Design review of a minibinder against a cupin domain-containing protein

The target is a cupin domain-containing protein from the Terrabacteria group, or possibly one domain of it: MKLFRFDQQVGRKIERFDSAHATISRIMQTPGPVHIGCIHLDASGVVGYHPAVVSQLFLVVSGEGWVRGEEEERIPIAAGQAAFWIAGEGHESGTEKGMVALVIEGEGLDPDSFMPLLQV

The starting design is a helical minibinder of 66 residues: SLLETLRGILDIMQADASAWREYNKAYRAVAAELEERSRGDGELRRRYEAIRSEFIAFLRANFSPN

Predicted complex (target, then binder):
């Protein structure tokens, strides 16, 4: 499991087109097909431990919770942070108070190209 | 051989998908070694990729929502 950040602090100001007070944090680019979904975890919600079928990017857009890979340690995650699992990697996610995440699934996803690693 | 080891682990999981929890880490460790060793060996790469394709099919059959 790798963790990344895409919060405003790692973003770039949008200065073209008479833009003001706007920032973009680039996440990923891929030429291949992807599935995109939105996971809504209510209070005490869990997506139980299972393997990723293909590489998976889990982008927290609201709230906070935890993620884990195969090492069983639950790592805190919050809005503006992402988790990445490779094909076959066991993973789990959950929250105490609620969390909303966008999930991108596809072959050969490469979040490293755009997002800095989240240092713990 | 590493190929025979990888094949054997996959056979266990294919026979009983609930074994995935126990054997997945071992599978991925052997697969990672084969990924590295096959970079300079086209025949080894081809045989490894055949097993990897079966592993992905196993995951889709047992852990995909569709």
């Amino acid at each position: 499991m790798k963790l990344f950040r895409f919060d405003q602090q790692v973003g770039r100001k949008i200065e073209r087109f008479d833009s003001a007070h706007a920032t973009i944090s680039r996440i990923m680019q891929t030429p291949g097909p992807v599935h995109i979904g939105c996971i809504h975890l209510d209070a005490s919600g869990v997506v139980g431990y299972h393997p990723a079928v293909v590489s998976q990017l889990f982008l927290v857009v609201s709230g906070e919770g935890w993620v884990r890979g195969e090492e069983e340690e639950r790592i805190p995650i919050a809005a503006g942070q992402a988790a990445f699992w490779i094909a076959g990697e066991g993973h789990e996610s959950g929250t105490e108070k609620g969390m909303v995440a966008l999930v991108i699934e596809g072959e050969g996803l490469d979040p490293d190209s755009f997002m800095p690693l989240l240092q713990v | 051989s590493l190929l025979e080891t990888l094949r054997g682990i996959l056979d266990i999981m294919q026979a009983d998908a609930s074994a995935w929890r126990e054997y997945n880490k071992a599978y991925r460790a052997v697969a990672a070694e084969l990924e590295e060793r096959s970079r300079g060996d086209g025949e080894l790469r081809r045989r490894y990729e055949a097993i990897r394709s079966e592993f992905i099919a196993f995951l889709r059959a047992n852990f995909s929502p569709n």

The site lies mainly on the target's strands and adjoining loops. It includes a largely aromatic and nonpolar stretch from Tyr49 to Val54, a segment from Ile86 to Gly90 that is rich in small residues, and the acidic loop residues Glu70 and Glu107. All structures and binding outcomes here are computed predictions, not measurements. Each design is made from and compared with the template, meaning the best design so far. The first template is the starting sequence, which cannot be placed on the target with confidence.

The first design makes Lys25Arg and Arg28Glu in the binder's second helix, and it underperforms the template in silico. One change keeps a positive charge and the other reverses one. Neither complex is modelled reliably, so contacts cannot explain the loss, and both changes are dropped.

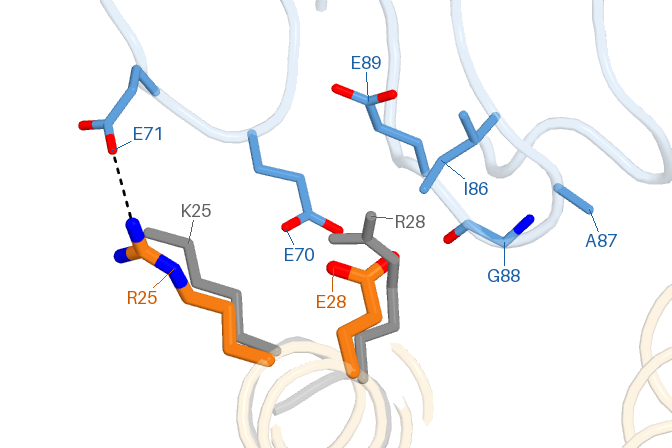
Arg28Glu and Lys25Arg near target Glu70, Glu71 and Ile86 to Glu89, with old side chains in gray, new ones in orange and target residues in blue. Throughout, dashed lines are the polar contacts of just the one model drawn; some don't hold up in repeat predictions, and the text doesn't count them.

Arg21Lys in the second helix and Arg60Gln in the third leave predicted binding about where it was. The pair swaps one basic side chain for another and removes a positive charge. The binder's position remains uncertain, and the template stays.

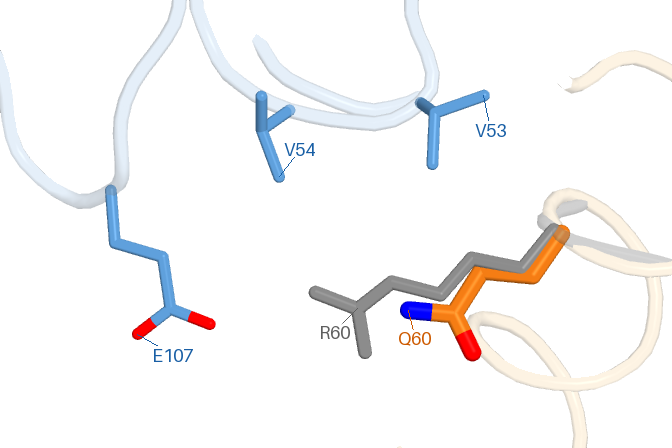
Arg60Gln with target Val53, Val54 and Glu107.

With Trp20Ala and Asn24Ser in the second helix and Tyr48Phe in the third, the design is expected to be a weaker binder. It gives up a large aromatic ring system, shortens a polar side chain and removes a tyrosine hydroxyl. No dependable contacts are available to separate these effects, and the design is set aside.

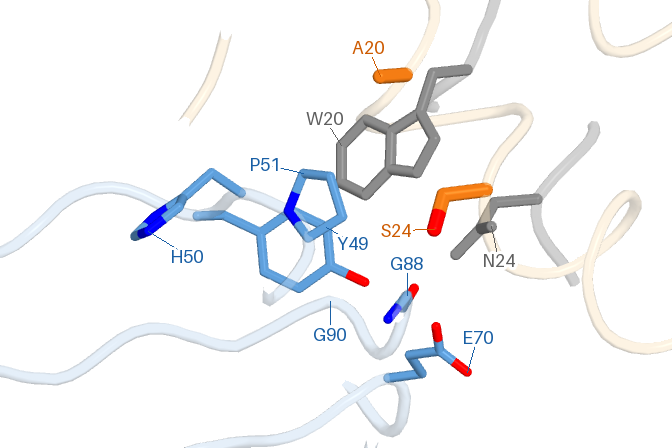
Asn24Ser and Trp20Ala with target Tyr49 to Pro51, Glu70, Gly88 and Gly90.

Trp20Phe alone is predicted to destabilize the complex and is not kept. The binding geometry is still unresolved, but this result belongs to one position. It suggests that an aromatic ring is not enough there, and that tryptophan's larger surface or particular shape matters.

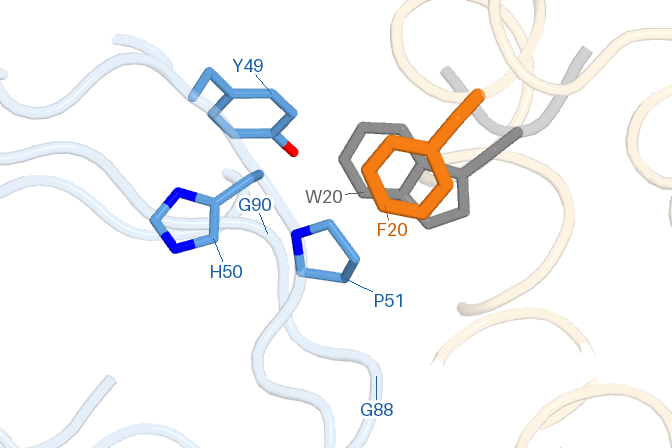
Trp20Phe with target Tyr49 to Pro51, Gly88 and Gly90.

Phe63Thr, at the end of the third helix, and Ser64Asn, in the loop after it, together underperform in silico. Losing a hydrophobic ring could be the cost, though there is no trustworthy arrangement of the two proteins to check this against. The starting sequence remains the template.

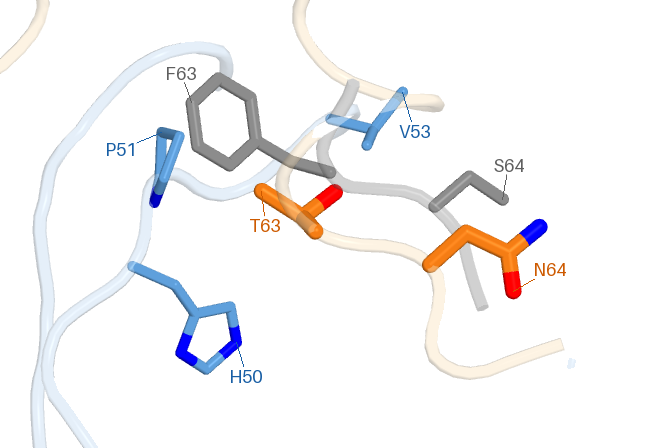
Phe63Thr and Ser64Asn with target His50, Pro51 and Val53.

Asn24Ser in the second helix and Pro65Ile in the C-terminal loop give what is expected to be a far stronger binder. The model now places it confidently on the target. Binder Ser24 forms a hydrogen bond to the backbone of target Gly88, and binder Ile65 rests against target His50. Glycine leaves its backbone accessible, which may suit a short hydroxyl side chain, while isoleucine offers a branched nonpolar surface and lifts proline's backbone constraint. Neither change can take the credit alone, and Asn24Ser has already appeared in a losing design that lacked Trp20. Both go into the new template.

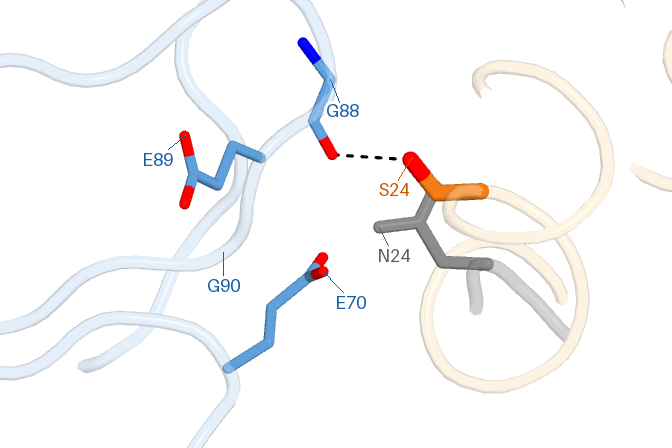
Asn24Ser with target Glu70 and Gly88 to Gly90.

Tyr27Phe, in the second helix, performs on a par with this template in silico. Neither ring keeps up a contact with the target, which fits the indifference to losing the hydroxyl. The template retains tyrosine.

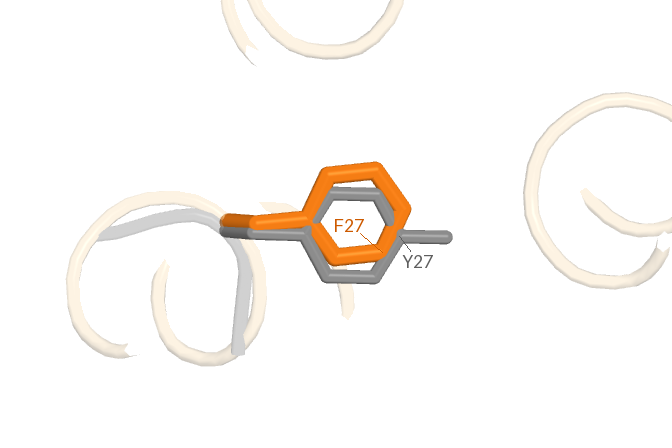
Tyr27Phe, with no target residue near enough to draw.

Arg21Asn and Arg28Tyr, both in the second helix, are predicted to destabilize the complex severely. In the template, binder Arg21 only grazes target Tyr49, whereas binder Arg28 forms a salt bridge with target Glu70 and lies against Ile86, Gly88 and Glu89. After the changes, the binder has no reliable placement. Tyrosine cannot replace the charge pairing, so losing Arg28 is the likelier cause, although it is not tested alone. Both arginines stay.

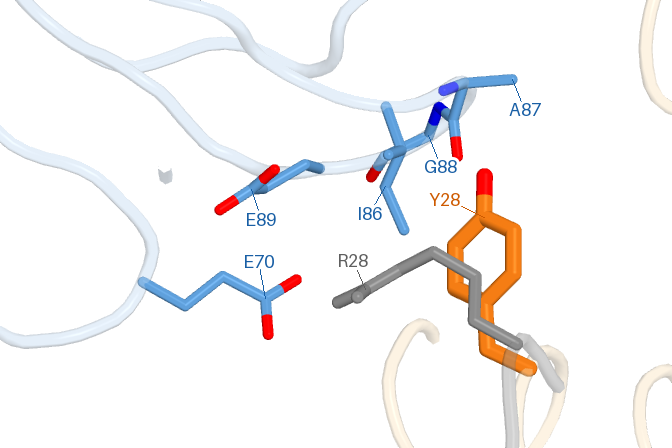
Arg28Tyr with target Glu70 and Ile86 to Glu89.

A design with Leu59Trp and Arg60Met in the third helix underperforms by a wide margin in silico. Binder Leu59 touches target Pro51, Val53, Ala87 and Gly88. Tryptophan keeps the first two and adds a hydrogen bond to the Val53 backbone, while methionine touches target Val53 as arginine did. On the second helix, binder Lys25 gains a salt bridge to target Glu70, but binder Arg28 loses its own, along with its contact with target Ile86. Binder Ser24 also loses its hydrogen bond. The bulky ring may shift the binder, so that local gains come at the expense of the neighboring helix. Neither change is kept.

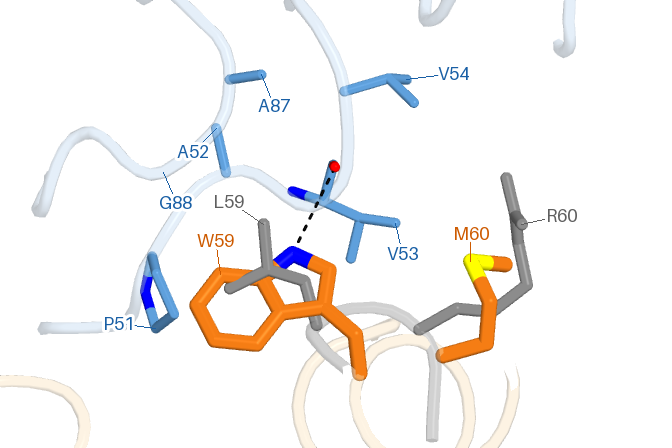
Leu59Trp and Arg60Met with target Pro51 to Val54, Ala87 and Gly88.

Ala19Gly in the loop before the second helix, Tyr23Pro within that helix and Phe55Trp in the third are together predicted to stabilize the complex. Positions 19 and 23 have no lasting target contact before or after. At 55, phenylalanine meets target Gly88, and tryptophan covers Ala87 too, plausibly because a broad, flat ring can lie close over small residues. Elsewhere, binder Arg21 and Lys25 settle against target Tyr49 and Glu70 respectively, while binder Leu59 leaves target Ala87 and Gly88. Trp55 is the most direct explanation, but the other changes could act through the binder's shape. All three are carried forward.

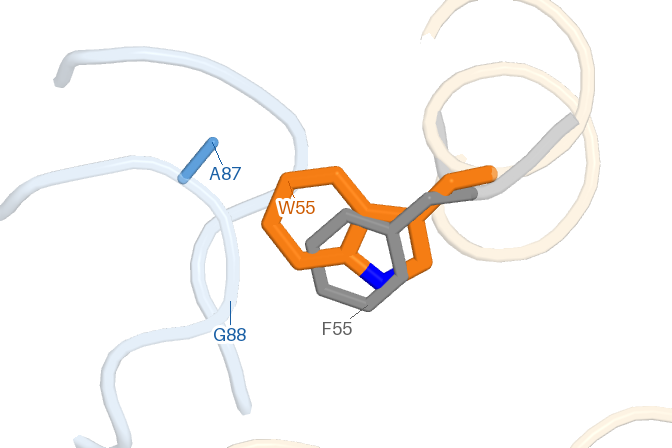
Phe55Trp with target Ala87 and Gly88.

Tyr27Phe, applied to this updated template, outperforms it in silico and is adopted. Position 27 still has no persistent target contact with either residue, so the contacts do not explain the gain. Since the same change was neutral earlier, its effect may depend on the surrounding binder sequence.

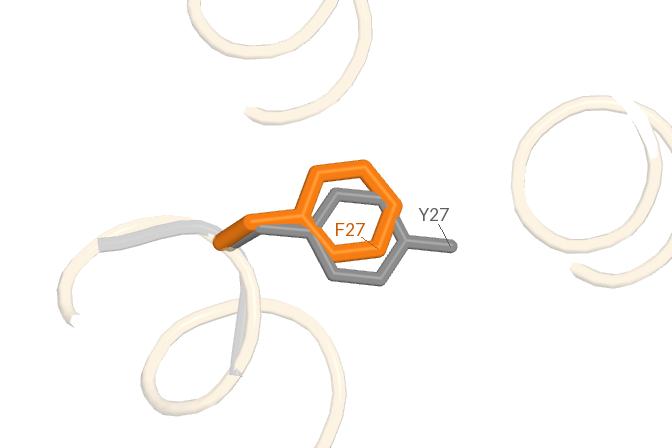
Tyr27Phe, with no target residue close enough to show.

Arg21Lys in the second helix and Phe63His in the third are expected to make a weaker binder. The contact partners stay the same: target Tyr49 for position 21 and target Pro51 for position 63. Histidine is smaller and more polar than phenylalanine and may suit the proline ring less well, while lysine lacks the flat guanidinium group that arginine can lay against tyrosine. Either could contribute, and neither is retained.

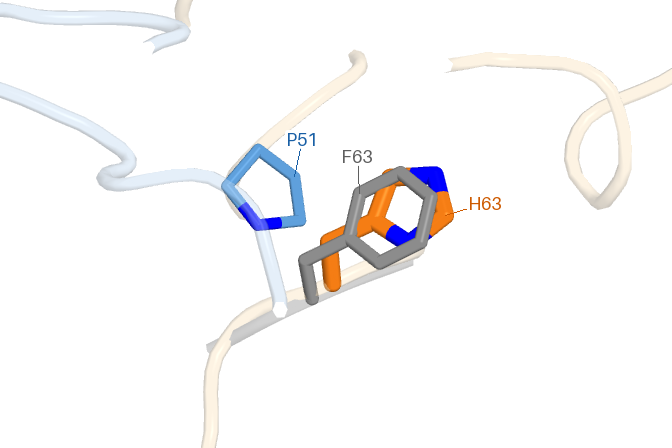
Phe63His with target Pro51.

Combining Trp20Gly in the second helix with Ile56Met and Leu59Ile in the third is predicted to destabilize the complex greatly. In the template, binder Trp20 nestles against target Tyr49, His50, Pro51 and Gly90. Binder Ile56 meets target Val53 and Val54, and binder Leu59 meets target Pro51 and Val53. The altered binder can no longer be positioned with confidence and is discarded. Removing the tryptophan ring probably contributes, in line with the earlier losses at position 20, but reshaping the two aliphatic side chains may also hurt.

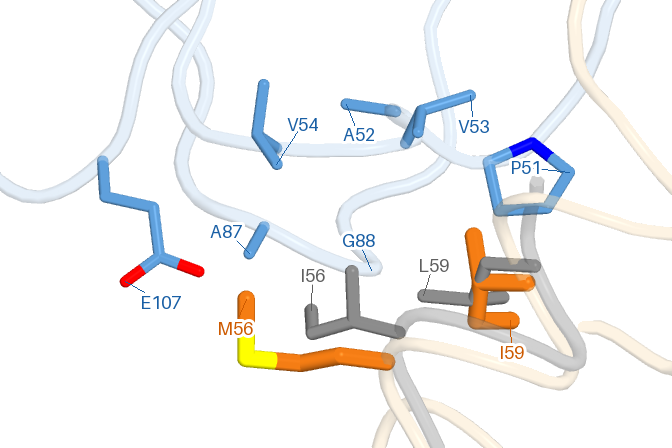
Leu59Ile and Ile56Met with target Pro51 to Val54, Ala87, Gly88 and Glu107.

Arg28Asn in the second helix, with Leu59Tyr and Arg60Gly in the third, is expected to give a much weaker binder. The changes remove the charge that pairs with target Glu70, replace the leucine over target Pro51 and Val53 with a larger ring, and delete another side chain touching Val53. Glycine may also loosen the helix. No convincing binding geometry remains, the blame cannot be apportioned, and the template is unchanged.

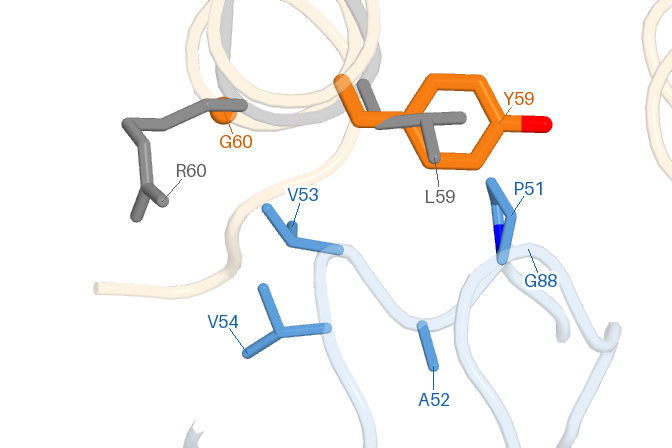
Leu59Tyr and Arg60Gly with target Pro51 to Val54 and Gly88.

Arg52Tyr, a single change in the third helix, underperforms in silico. The arginine forms a salt bridge with target Glu107, whereas tyrosine merely brushes target Ala87. Binder Ile56 also loses contact with target Val53 and Val54. This suggests that the charge pair helps hold the next turn of helix against the nonpolar patch, and Arg52 stays.

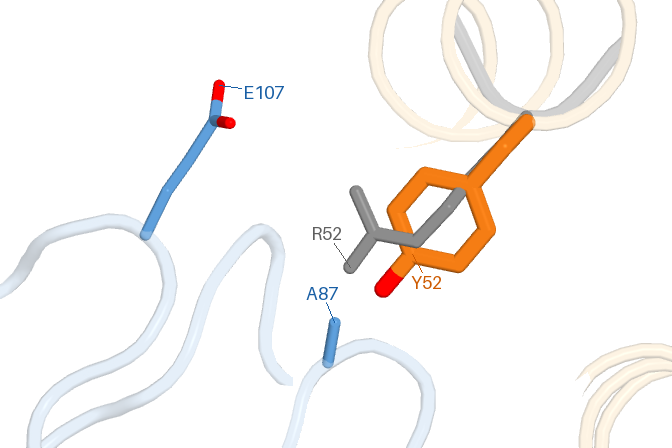
Arg52Tyr with target Ala87 and Glu107.

Pro23Tyr restores the starting residue in the second helix and is expected to bind about as well as the template. Neither residue engages the target consistently. Proline remains, but it appears dispensable here, which points tentatively to Phe55Trp or Ala19Gly as the source of the earlier joint gain.

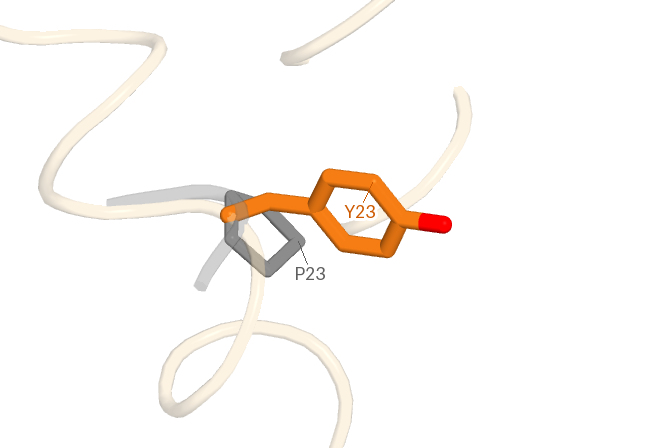
Pro23Tyr, with no target residue near enough to draw.

With Arg28Asp in the second helix and Ile56Val in the third, the design underperforms heavily in silico. Its placement becomes uncertain, so no new contacts can be assigned. Aspartate would bring a negative charge toward target Glu70 and lacks arginine's reach across target Ile86 and Gly88. Valine trims the side chain that meets target Val53 and Val54. Charge reversal seems the larger disturbance, though the two are not separated, and both changes are rejected.

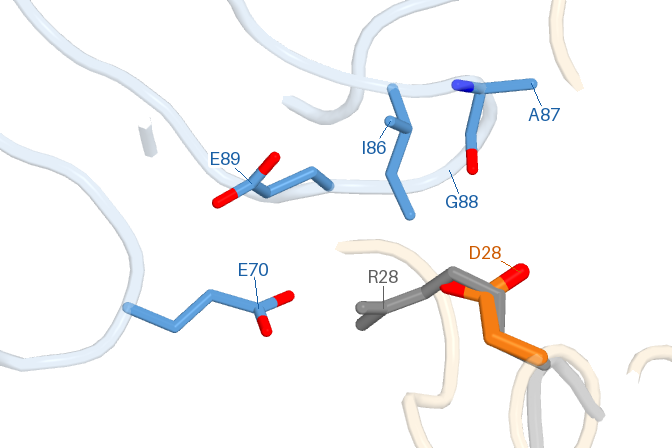
Arg28Asp, overlaid on the template's pose, with target Glu70 and Ile86 to Glu89.

Glu33Arg, farther along the second helix, is predicted to leave the stability of the complex essentially unchanged. Neither side chain holds a contact with the target, suggesting that extra positive charge does little without an acidic partner in reach. The template keeps glutamate.

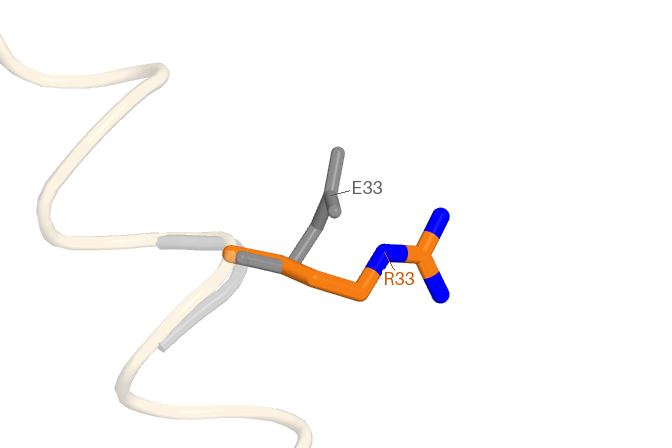
Glu33Arg, with no target residue close enough to show.

The best design overall carries Ala19Gly, Tyr23Pro, Asn24Ser, Tyr27Phe, Phe55Trp and Pro65Ile. It has a confidently modelled interface and far outperforms the starting design in silico: SLLETLRGILDIMQADASGWREPSKAFRAVAAELEERSRGDGELRRRYEAIRSEWIAFLRANFSIN

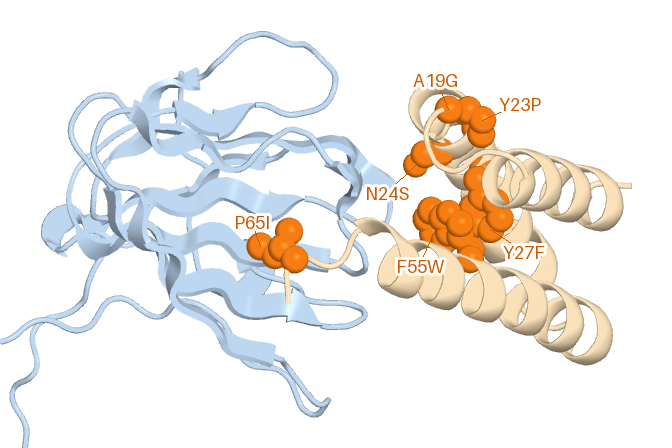
The whole final complex, with the target in pale blue, the binder in pale orange and side chains that differ from the start as orange spheres.

The predictions favor a binder whose second and third helices present a nonpolar face flanked by well-placed arginines. Against the target's Tyr49 to Val54 stretch, they favor tryptophan at binder position 20, medium aliphatic side chains at 56 and 59, and phenylalanine at 63, with Arg21, Arg60 and Ile65 adding contact. Against the target's small residues, they favor a short hydrogen-bonding serine at binder position 24 for the Gly88 backbone, and a broad ring at 55 over Ala87 and Gly88. Binder Arg28 and Arg52 supply long, positive side chains for target Glu70 and Glu107 respectively, and binder Lys25 also rests against Glu70. Among these positions, only Trp20 and Arg52 are supported by single changes, and the others rest on contacts and combined changes.

The predictions argue against shrinking Trp20, replacing either salt-bridging arginine, or making position 63 more polar. Large rings at 59 appear only in designs that fare far worse, even when one adds a hydrogen bond. Positions away from the interface, such as 23 and 33, look tolerant, although Phe27 shows that a change which is neutral on one template can improve predicted binding on another.